# Substitutions in a minibinder against a Veillonella helix-turn-helix domain protein

The target is a helix-turn-helix domain protein from Veillonella.

Target sequence: MKKTLTVEEAAQMMGITPQHLRASLRLNKYPLWGTAVPSASGKRFKYTIHAAPFHKYIEGGWSPEEANKGGLIL

Starting binder: GPPPGGKPSPKFKAFRKKAKKAASEVVKKIKSEPEKDIEKVAREVVKKYGFENPKVVVELVVFLAKEKLKKLAQ

Predicted starting complex, target first:
Amino acid sequence: MKKTLTVEEAAQMMGITPQHLRASLRLNKYPLWGTAVPSASGKRFKYTIHAAPFHKYIEGGWSPEEANKGGLIL
Amino acid sequence: GPPPGGKPSPKFKAFRKKAKKAASEVVKKIKSEPEKDIEKVAREVVKKYGFENPKVVVELVVFLAKEKLKKLAQ
Repeated sequence: MKKTLTVEEAAQMMGITPQHLRASLRLNKYPLWGTAVPSASGKRFKYTIHAAPFHKYIEGGWSPEEANKGGLIL
Repeated sequence: GPPPGGKPSPKFKAFRKKAKKAASEVVKKIKSEPEKDIEKVAREVVKKYGFENPKVVVELVVFLAKEKLKKLAQ
């Protein structure tokens, strides 16, 4: 079972461009499922998208706190 | 949270709705034939629905279906 998704795979599911998702990850917009770690030079980033929390985001599109308040089962 | 701009894009909303519908069909099939392999059933349903990246979507649909089945068992 895959533990991570590529930026391209996640962006396709979100209906945005991979460039848009990369920018969002650099801005730390989705800390529950994605990270952007700068290289030593700071000129490049390594992007990681964790499949399990990303699937939860697709399911509800909400934070874990909001999902629990809404009665969603995780 | 939600995609940039504060509201989900039409493509994201459509994708989520389609994935949830596929997961509901998987749940119905498993409830009627509990001995079937949920991953195999999900592959058949995802193929039927015609998703653009079916291999990745199967993992999402299995996740959604298992969460629904887990809730029903409680």

All structures and binding outcomes here are computed predictions, not laboratory measurements.

## Step 1: Phe15Met

How does Phe15Met rate as a change to the starting binder?

Prediction: Harmful to binding, most likely. In the binder's first helix, Phe15 rests against target Met13. With methionine, the binder cannot be placed reliably, perhaps because a flexible chain supports this contact less well than a ring. The starting design remains the parent, the design on which the next step builds.

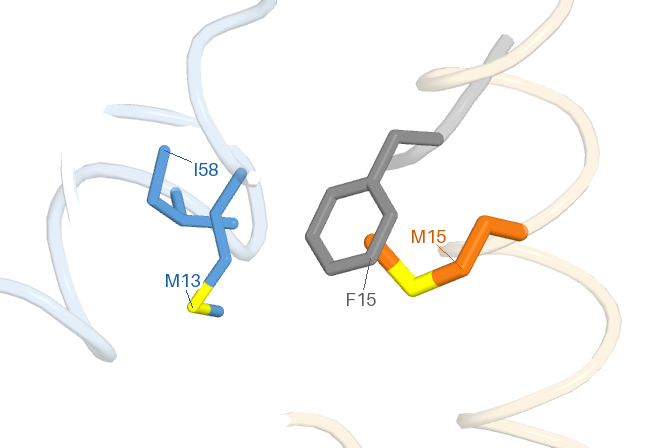
Phe15Met, with the old side chain in gray, the new one in orange, and target Met13 and Ile58 in blue. The close-ups each come from a single predicted structure, whose polar contacts are dashed; a bond that most other predictions lack is treated as absent in the text.

## Step 2: Phe15Tyr, Arg16Ile and Glu59Asn

True or false: would Phe15Tyr, Arg16Ile and Glu59Asn boost the binder's affinity?

Prediction: False; expected affinity goes down. In the parent, Phe15 and Arg16 lie against target Met13 and Ile58 respectively, while binder Glu59 hydrogen-bonds to the backbone of target Lys2. The variant has no dependable pose, and any of the three substitutions could be responsible.

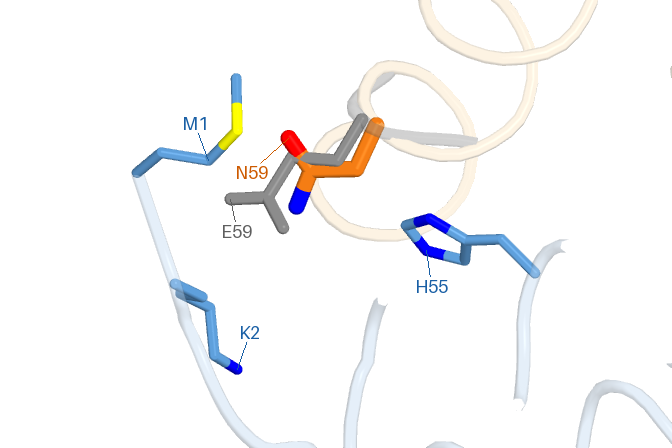
Binder Glu59Asn, overlaid on the parent's pose, near target Met1, Lys2 and His55.

## Step 3: Asn53Ser

What does Asn53Ser do to binding?

Prediction: It impairs modelled binding. Asn53, in a binder loop, only grazes target Glu9 and Gln12, yet serine leaves the docking uncertain. Such faint contacts do not readily explain the loss.

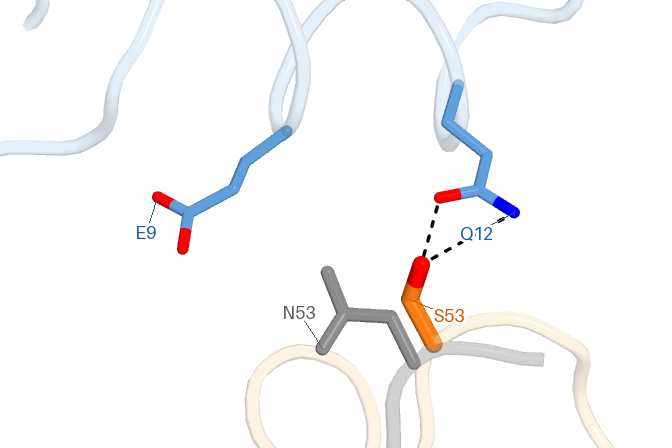
Asn53Ser beside target Glu9 and Gln12.

## Step 4: Glu59Gln and Leu64Ile

How do Glu59Gln and Leu64Ile rate as changes to the binder's third helix?

Prediction: Probably harmful to binding. Binder Glu59 hydrogen-bonds to the backbone of target Lys2, and binder Leu64 touches the target's own Glu59. One substitution removes a charge and the other moves a side-chain branch. With no reliable pose, their effects cannot be separated.

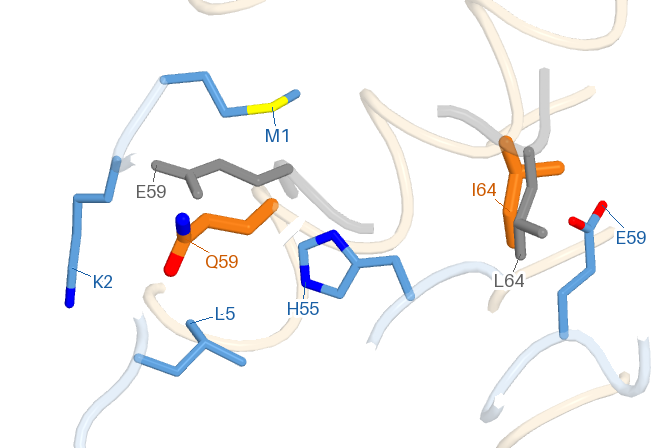
Binder Glu59Gln and Leu64Ile with target Met1, Lys2, Leu5, His55 and Glu59.

## Step 5: Phe12Met and Phe15Leu

Is it true that Phe12Met with Phe15Leu would raise the binder's affinity?

Prediction: No; computed affinity falls. The parent's Phe12 nestles against target Met14, Tyr57 and Ile58, and its Phe15 meets target Met13. Both replacements are hydrophobic, but the binder finds no convincing placement, possibly because losing both rings leaves too little bulk at the interface.

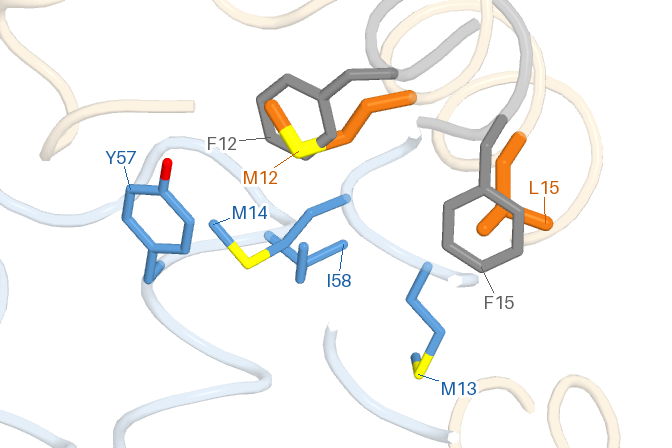
Phe12Met and Phe15Leu with target Met13, Met14, Tyr57 and Ile58.

## Step 6: Phe12Met and Leu60Phe

What happens to binding with Phe12Met and Leu60Phe?

Prediction: Modelled binding improves, and this variant becomes the parent. Binder Met12 keeps the contacts with target Met14, Tyr57 and Ile58. In the binder's third helix, Leu60 touches target His55 and Ile58, whereas Phe60 also reaches Met13 and Glu59. The larger ring plausibly fills this mostly hydrophobic patch better, though this step alone cannot assign credit.

The pose also shifts. Binder Ser9 gains a hydrogen bond to the backbone of target Met14, the backbone of binder Glu52 gains one to target Gln12, and binder Phe15 reaches target Ile58. Binder Arg16 stops packing against that isoleucine, and binder Glu59 loses its bond to target Lys2.

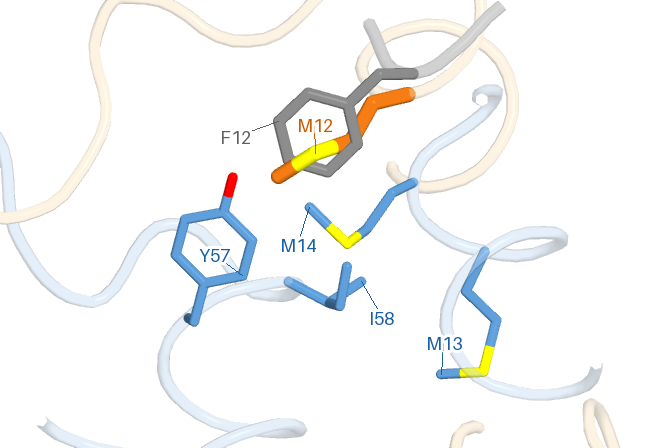
Phe12Met among target Met13, Met14, Tyr57 and Ile58.

## Step 7: Arg16Lys, Phe60Arg and Glu67Leu

How should Arg16Lys, Phe60Arg and Glu67Leu be rated together?

Prediction: Very harmful to binding, most likely. In this parent, Arg16 hydrogen-bonds to the backbone of target Ile58 and Glu59, and Phe60 covers target Met13 and Ile58. The variant has no trustworthy pose. Removing binder Glu67 might relieve repulsion from target Glu59, but shortening residue 16 or placing a charge on the hydrophobic patch may cost much more.

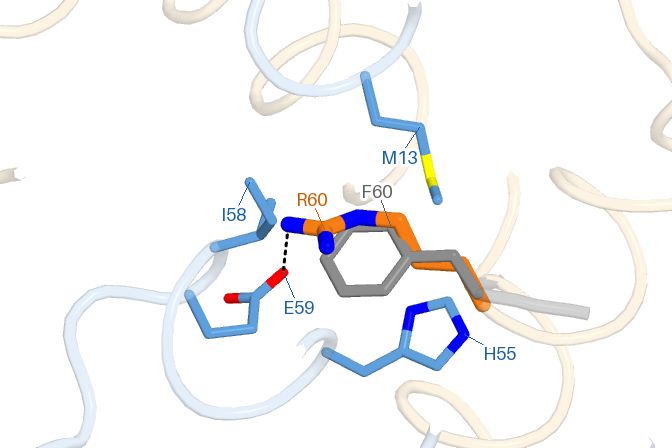
Phe60Arg with target Met13, His55, Ile58 and Glu59.

## Step 8: Pro3Ala and Asn53Ala

True or false: would Pro3Ala and Asn53Ala strengthen binding?

Prediction: False; expected affinity drops. Binder Pro3 has no consistent target contact, and alanine there merely brushes target Lys29. Binder Asn53 hydrogen-bonds to target Gln12 in this parent, which alanine's methyl group cannot do, and the neighboring bond from the binder's Glu52 backbone disappears too. This points toward position 53 without isolating it.

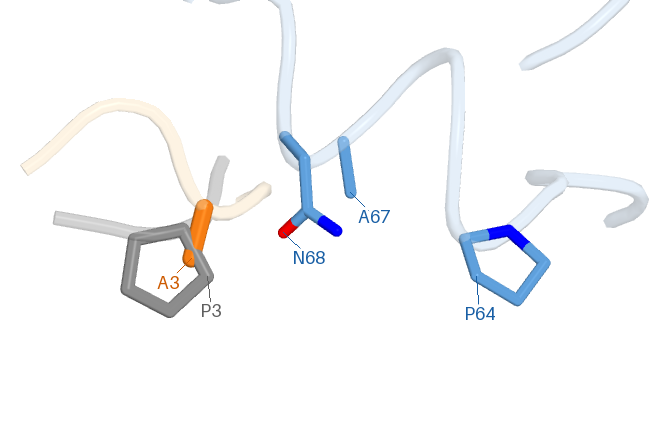
Pro3Ala with target Pro64, Ala67 and Asn68.

## Step 9: Gly1Tyr and Arg16Asn

What do Gly1Tyr and Arg16Asn do to binding?

Prediction: They severely impair modelled binding. Binder Gly1 makes no lasting contact, whereas Arg16 bonds to the target backbone at Ile58 and Glu59. Asparagine may be too short to span that gap, although the pose is unresolved and the tyrosine could contribute.

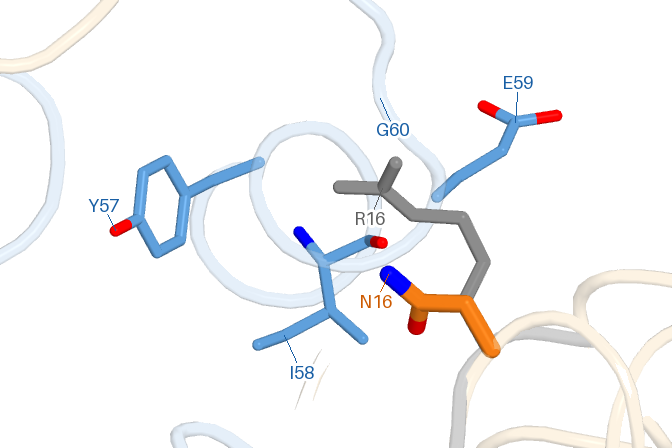
Arg16Asn, overlaid on the parent's pose, near target Tyr57, Ile58, Glu59 and Gly60.

## Step 10: Phe15Leu

How does Phe15Leu rate on its own in the current parent?

Prediction: Beneficial to binding, most likely, and it is carried forward. Leucine keeps the contact with target Met13 and gives up Ile58. Binder Glu39 and Glu59 now meet target Met1, while binder Glu52 loses its backbone bond to target Gln12.

This design differs from the step 5 variant only in having Phe60, so that ring accounts for the gap between them. Perhaps, once it covers target Met13 and Ile58, a smaller neighbor at binder position 15 fits better.

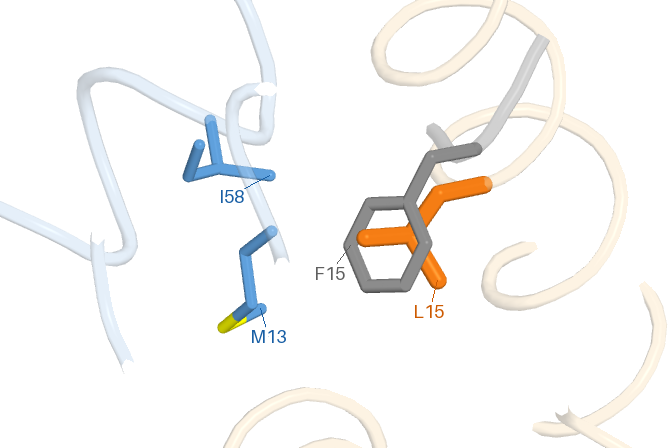
Phe15Leu beside target Met13 and Ile58.

## Step 11: Ser9Thr, Leu64Ile and Lys68Arg

Is it true that Ser9Thr, Leu64Ile and Lys68Arg would boost affinity?

Prediction: Yes; computed affinity goes up, and all three enter the parent. Binder Thr9 retains a hydroxyl and the bond to the backbone of target Met14, Ile64 still touches target Glu59, and binder residue 68 still has no regular partner. Elsewhere, binder Lys20 gains a bond to the backbone of target Glu59, binder Val62 meets target Met1, and binder Phe63 leaves target Glu59. The substituted residues' own contacts do not explain the gain.

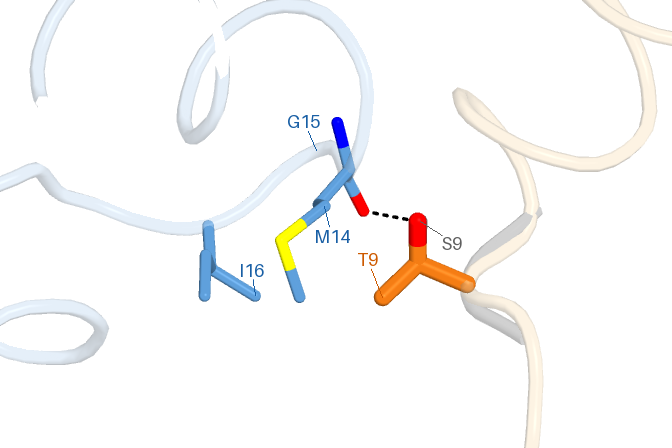
Ser9Thr beside target Met14, Gly15 and Ile16.

## Step 12: Phe60Thr

How does Phe60Thr affect binding?

Prediction: It greatly weakens modelled binding. The parent's ring spans target Met13, His55, Ile58 and Glu59. Small, polar threonine probably cannot cover that surface, and no clear binding mode emerges.

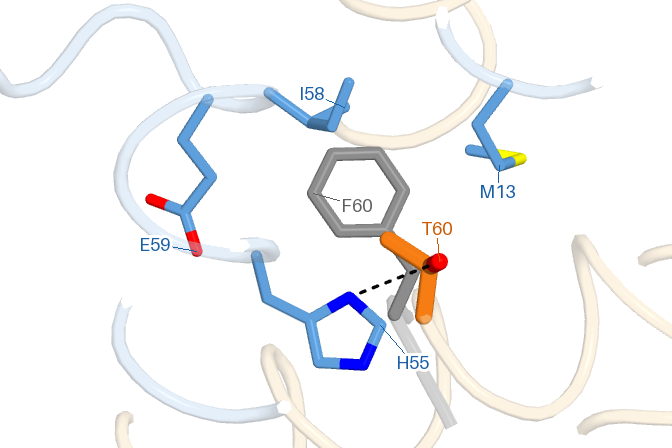
Phe60Thr with target Met13, His55, Ile58 and Glu59.

## Step 13: Thr9Asp and Lys20Gln

How do Thr9Asp and Lys20Gln rate as a pair?

Prediction: Most likely very damaging to binding. Binder Thr9 and Lys20 hydrogen-bond to the target backbone at Met14 and Glu59 respectively. Both substitutions make the binder more negative and may disrupt those bonds, but the variant's placement is too uncertain to tell.

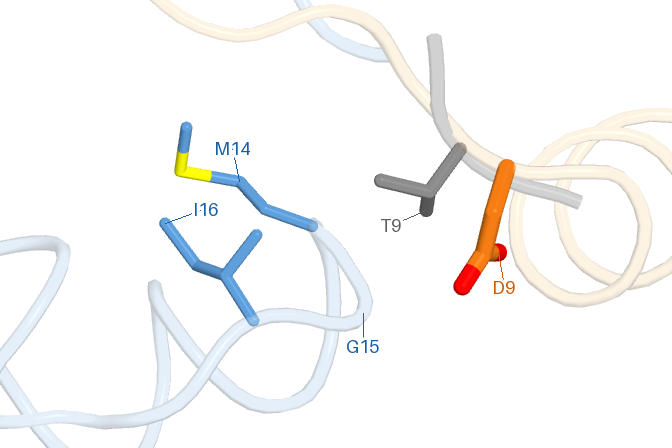
Thr9Asp, overlaid on the parent's pose, near target Met14, Gly15 and Ile16.

## Step 14: Glu52Tyr and Phe63Glu

True or false: would Glu52Tyr and Phe63Glu increase affinity?

Prediction: False; expected affinity falls sharply. Tyrosine in the binder's loop makes fuller contact with target Gln12 than Glu52 does. In the third helix, Phe63 lies against target His55 and Lys56; glutamate keeps His55 and hydrogen-bonds to it, but loses Lys56. Binder Val62 also parts from target Met1. The new contacts may be poor compensation for the ring's broad packing surface, though neither substitution is tested alone.

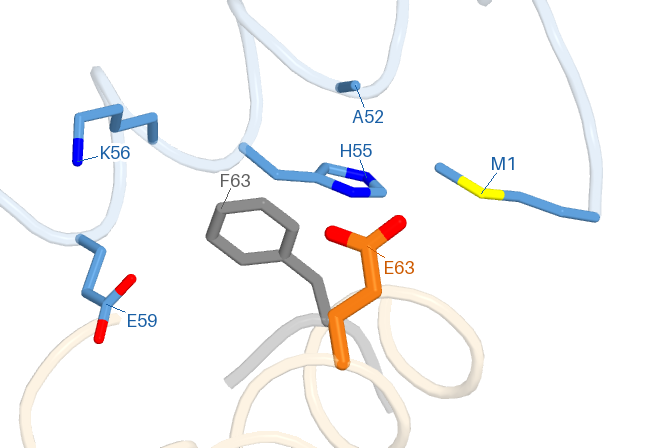
Phe63Glu with target Met1, Ala52, His55, Lys56 and Glu59.

## Step 15: Phe60Met

What does Phe60Met do to binding?

Prediction: It strongly impairs computed binding. Methionine replaces the ring lying across target Met13, His55, Ile58 and Glu59, and the docking becomes unreliable. Together with the leucine, arginine and threonine results, this suggests that the site needs aromatic size and shape as well as hydrophobicity.

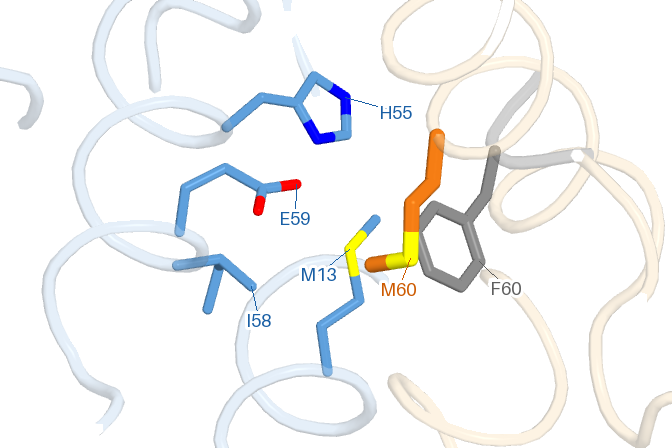
Phe60Met with target Met13, His55, Ile58 and Glu59.

## Step 16: Arg16Ile

How does Arg16Ile rate by itself?

Prediction: Very harmful to binding, in all likelihood. Isoleucine touches target Ile58, but its side chain cannot make arginine's hydrogen bonds to the backbone there and at Glu59. The pose shifts, bringing binder Pro8 and Met12 against target Trp62. Binder Thr9 loses its bond to target Met14, and binder Lys11 and Met12 leave target Gly15 and Tyr57 respectively. Arginine thus appears to hold the binder in register.

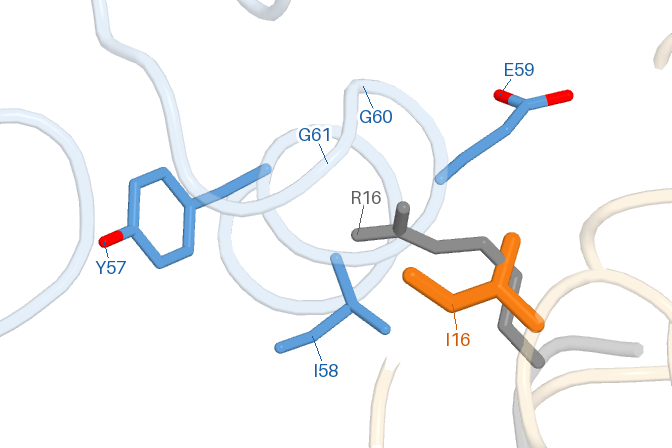
Arg16Ile near target Tyr57, Ile58, Glu59, Gly60 and Gly61.

## Step 17: Thr9Asp

Is it true that Thr9Asp alone would boost affinity?

Prediction: No; computed affinity drops steeply. Binder Thr9 hydrogen-bonds to the backbone of target Met14, while the aspartate variant has no credible pose. Serine and threonine can both donate a hydrogen bond to a backbone carbonyl, and charged aspartate cannot, which may explain the difference. This substitution alone could account for the loss in step 13.

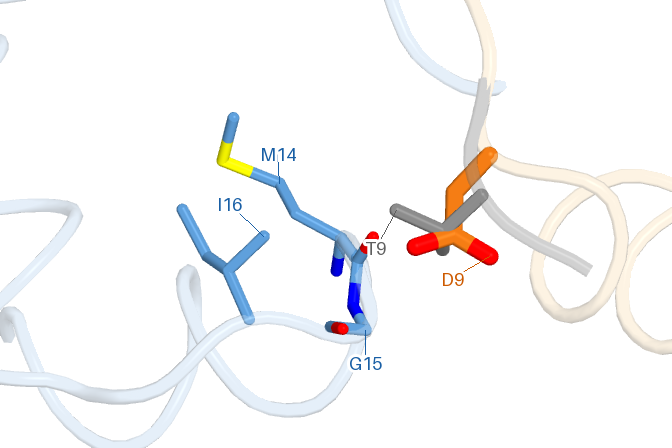
Thr9Asp beside target Met14, Gly15 and Ile16.

## Which design comes out best?

The step 11 design is predicted to bind far better than the start, and its interface is modelled with confidence. It carries Ser9Thr, Phe12Met, Phe15Leu, Leu60Phe, Leu64Ile and Lys68Arg.

Final binder: GPPPGGKPTPKMKALRKKAKKAASEVVKKIKSEPEKDIEKVAREVVKKYGFENPKVVVEFVVFIAKERLKKLAQ

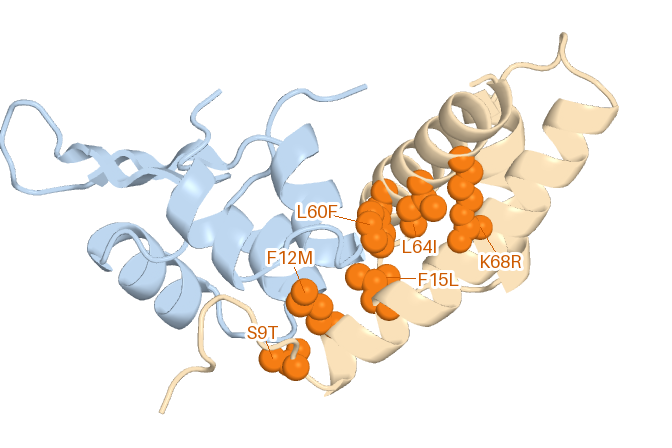
The final complex, with the target in pale blue, the binder in pale orange, and side chains that differ from the start as orange spheres.

## What does this target want from a binder?

The predictions favor hydrophobic cover over target Met13, Met14, Tyr57 and Ile58. Phenylalanine at binder position 60 has the clearest support, accompanied by methionine at 12 and, with that ring present, leucine at 15. Binder Val56, Phe63 and Ile64 extend the packing, though their individual contributions are untested.

Around this patch, they favor hydrogen-bond donors facing the target backbone: a small hydroxyl side chain at binder position 9 for target Met14, and arginine at 16 for target Ile58 and Glu59. Asparagine at 53, beside target Gln12, also appears worth keeping.

They disfavor threonine or methionine at binder position 60, isoleucine at 16, aspartate at 9 and serine at 53. Arginine at 60, glutamate at 63 and shorter polar residues at 16 also look risky, but that evidence comes only from combined substitutions.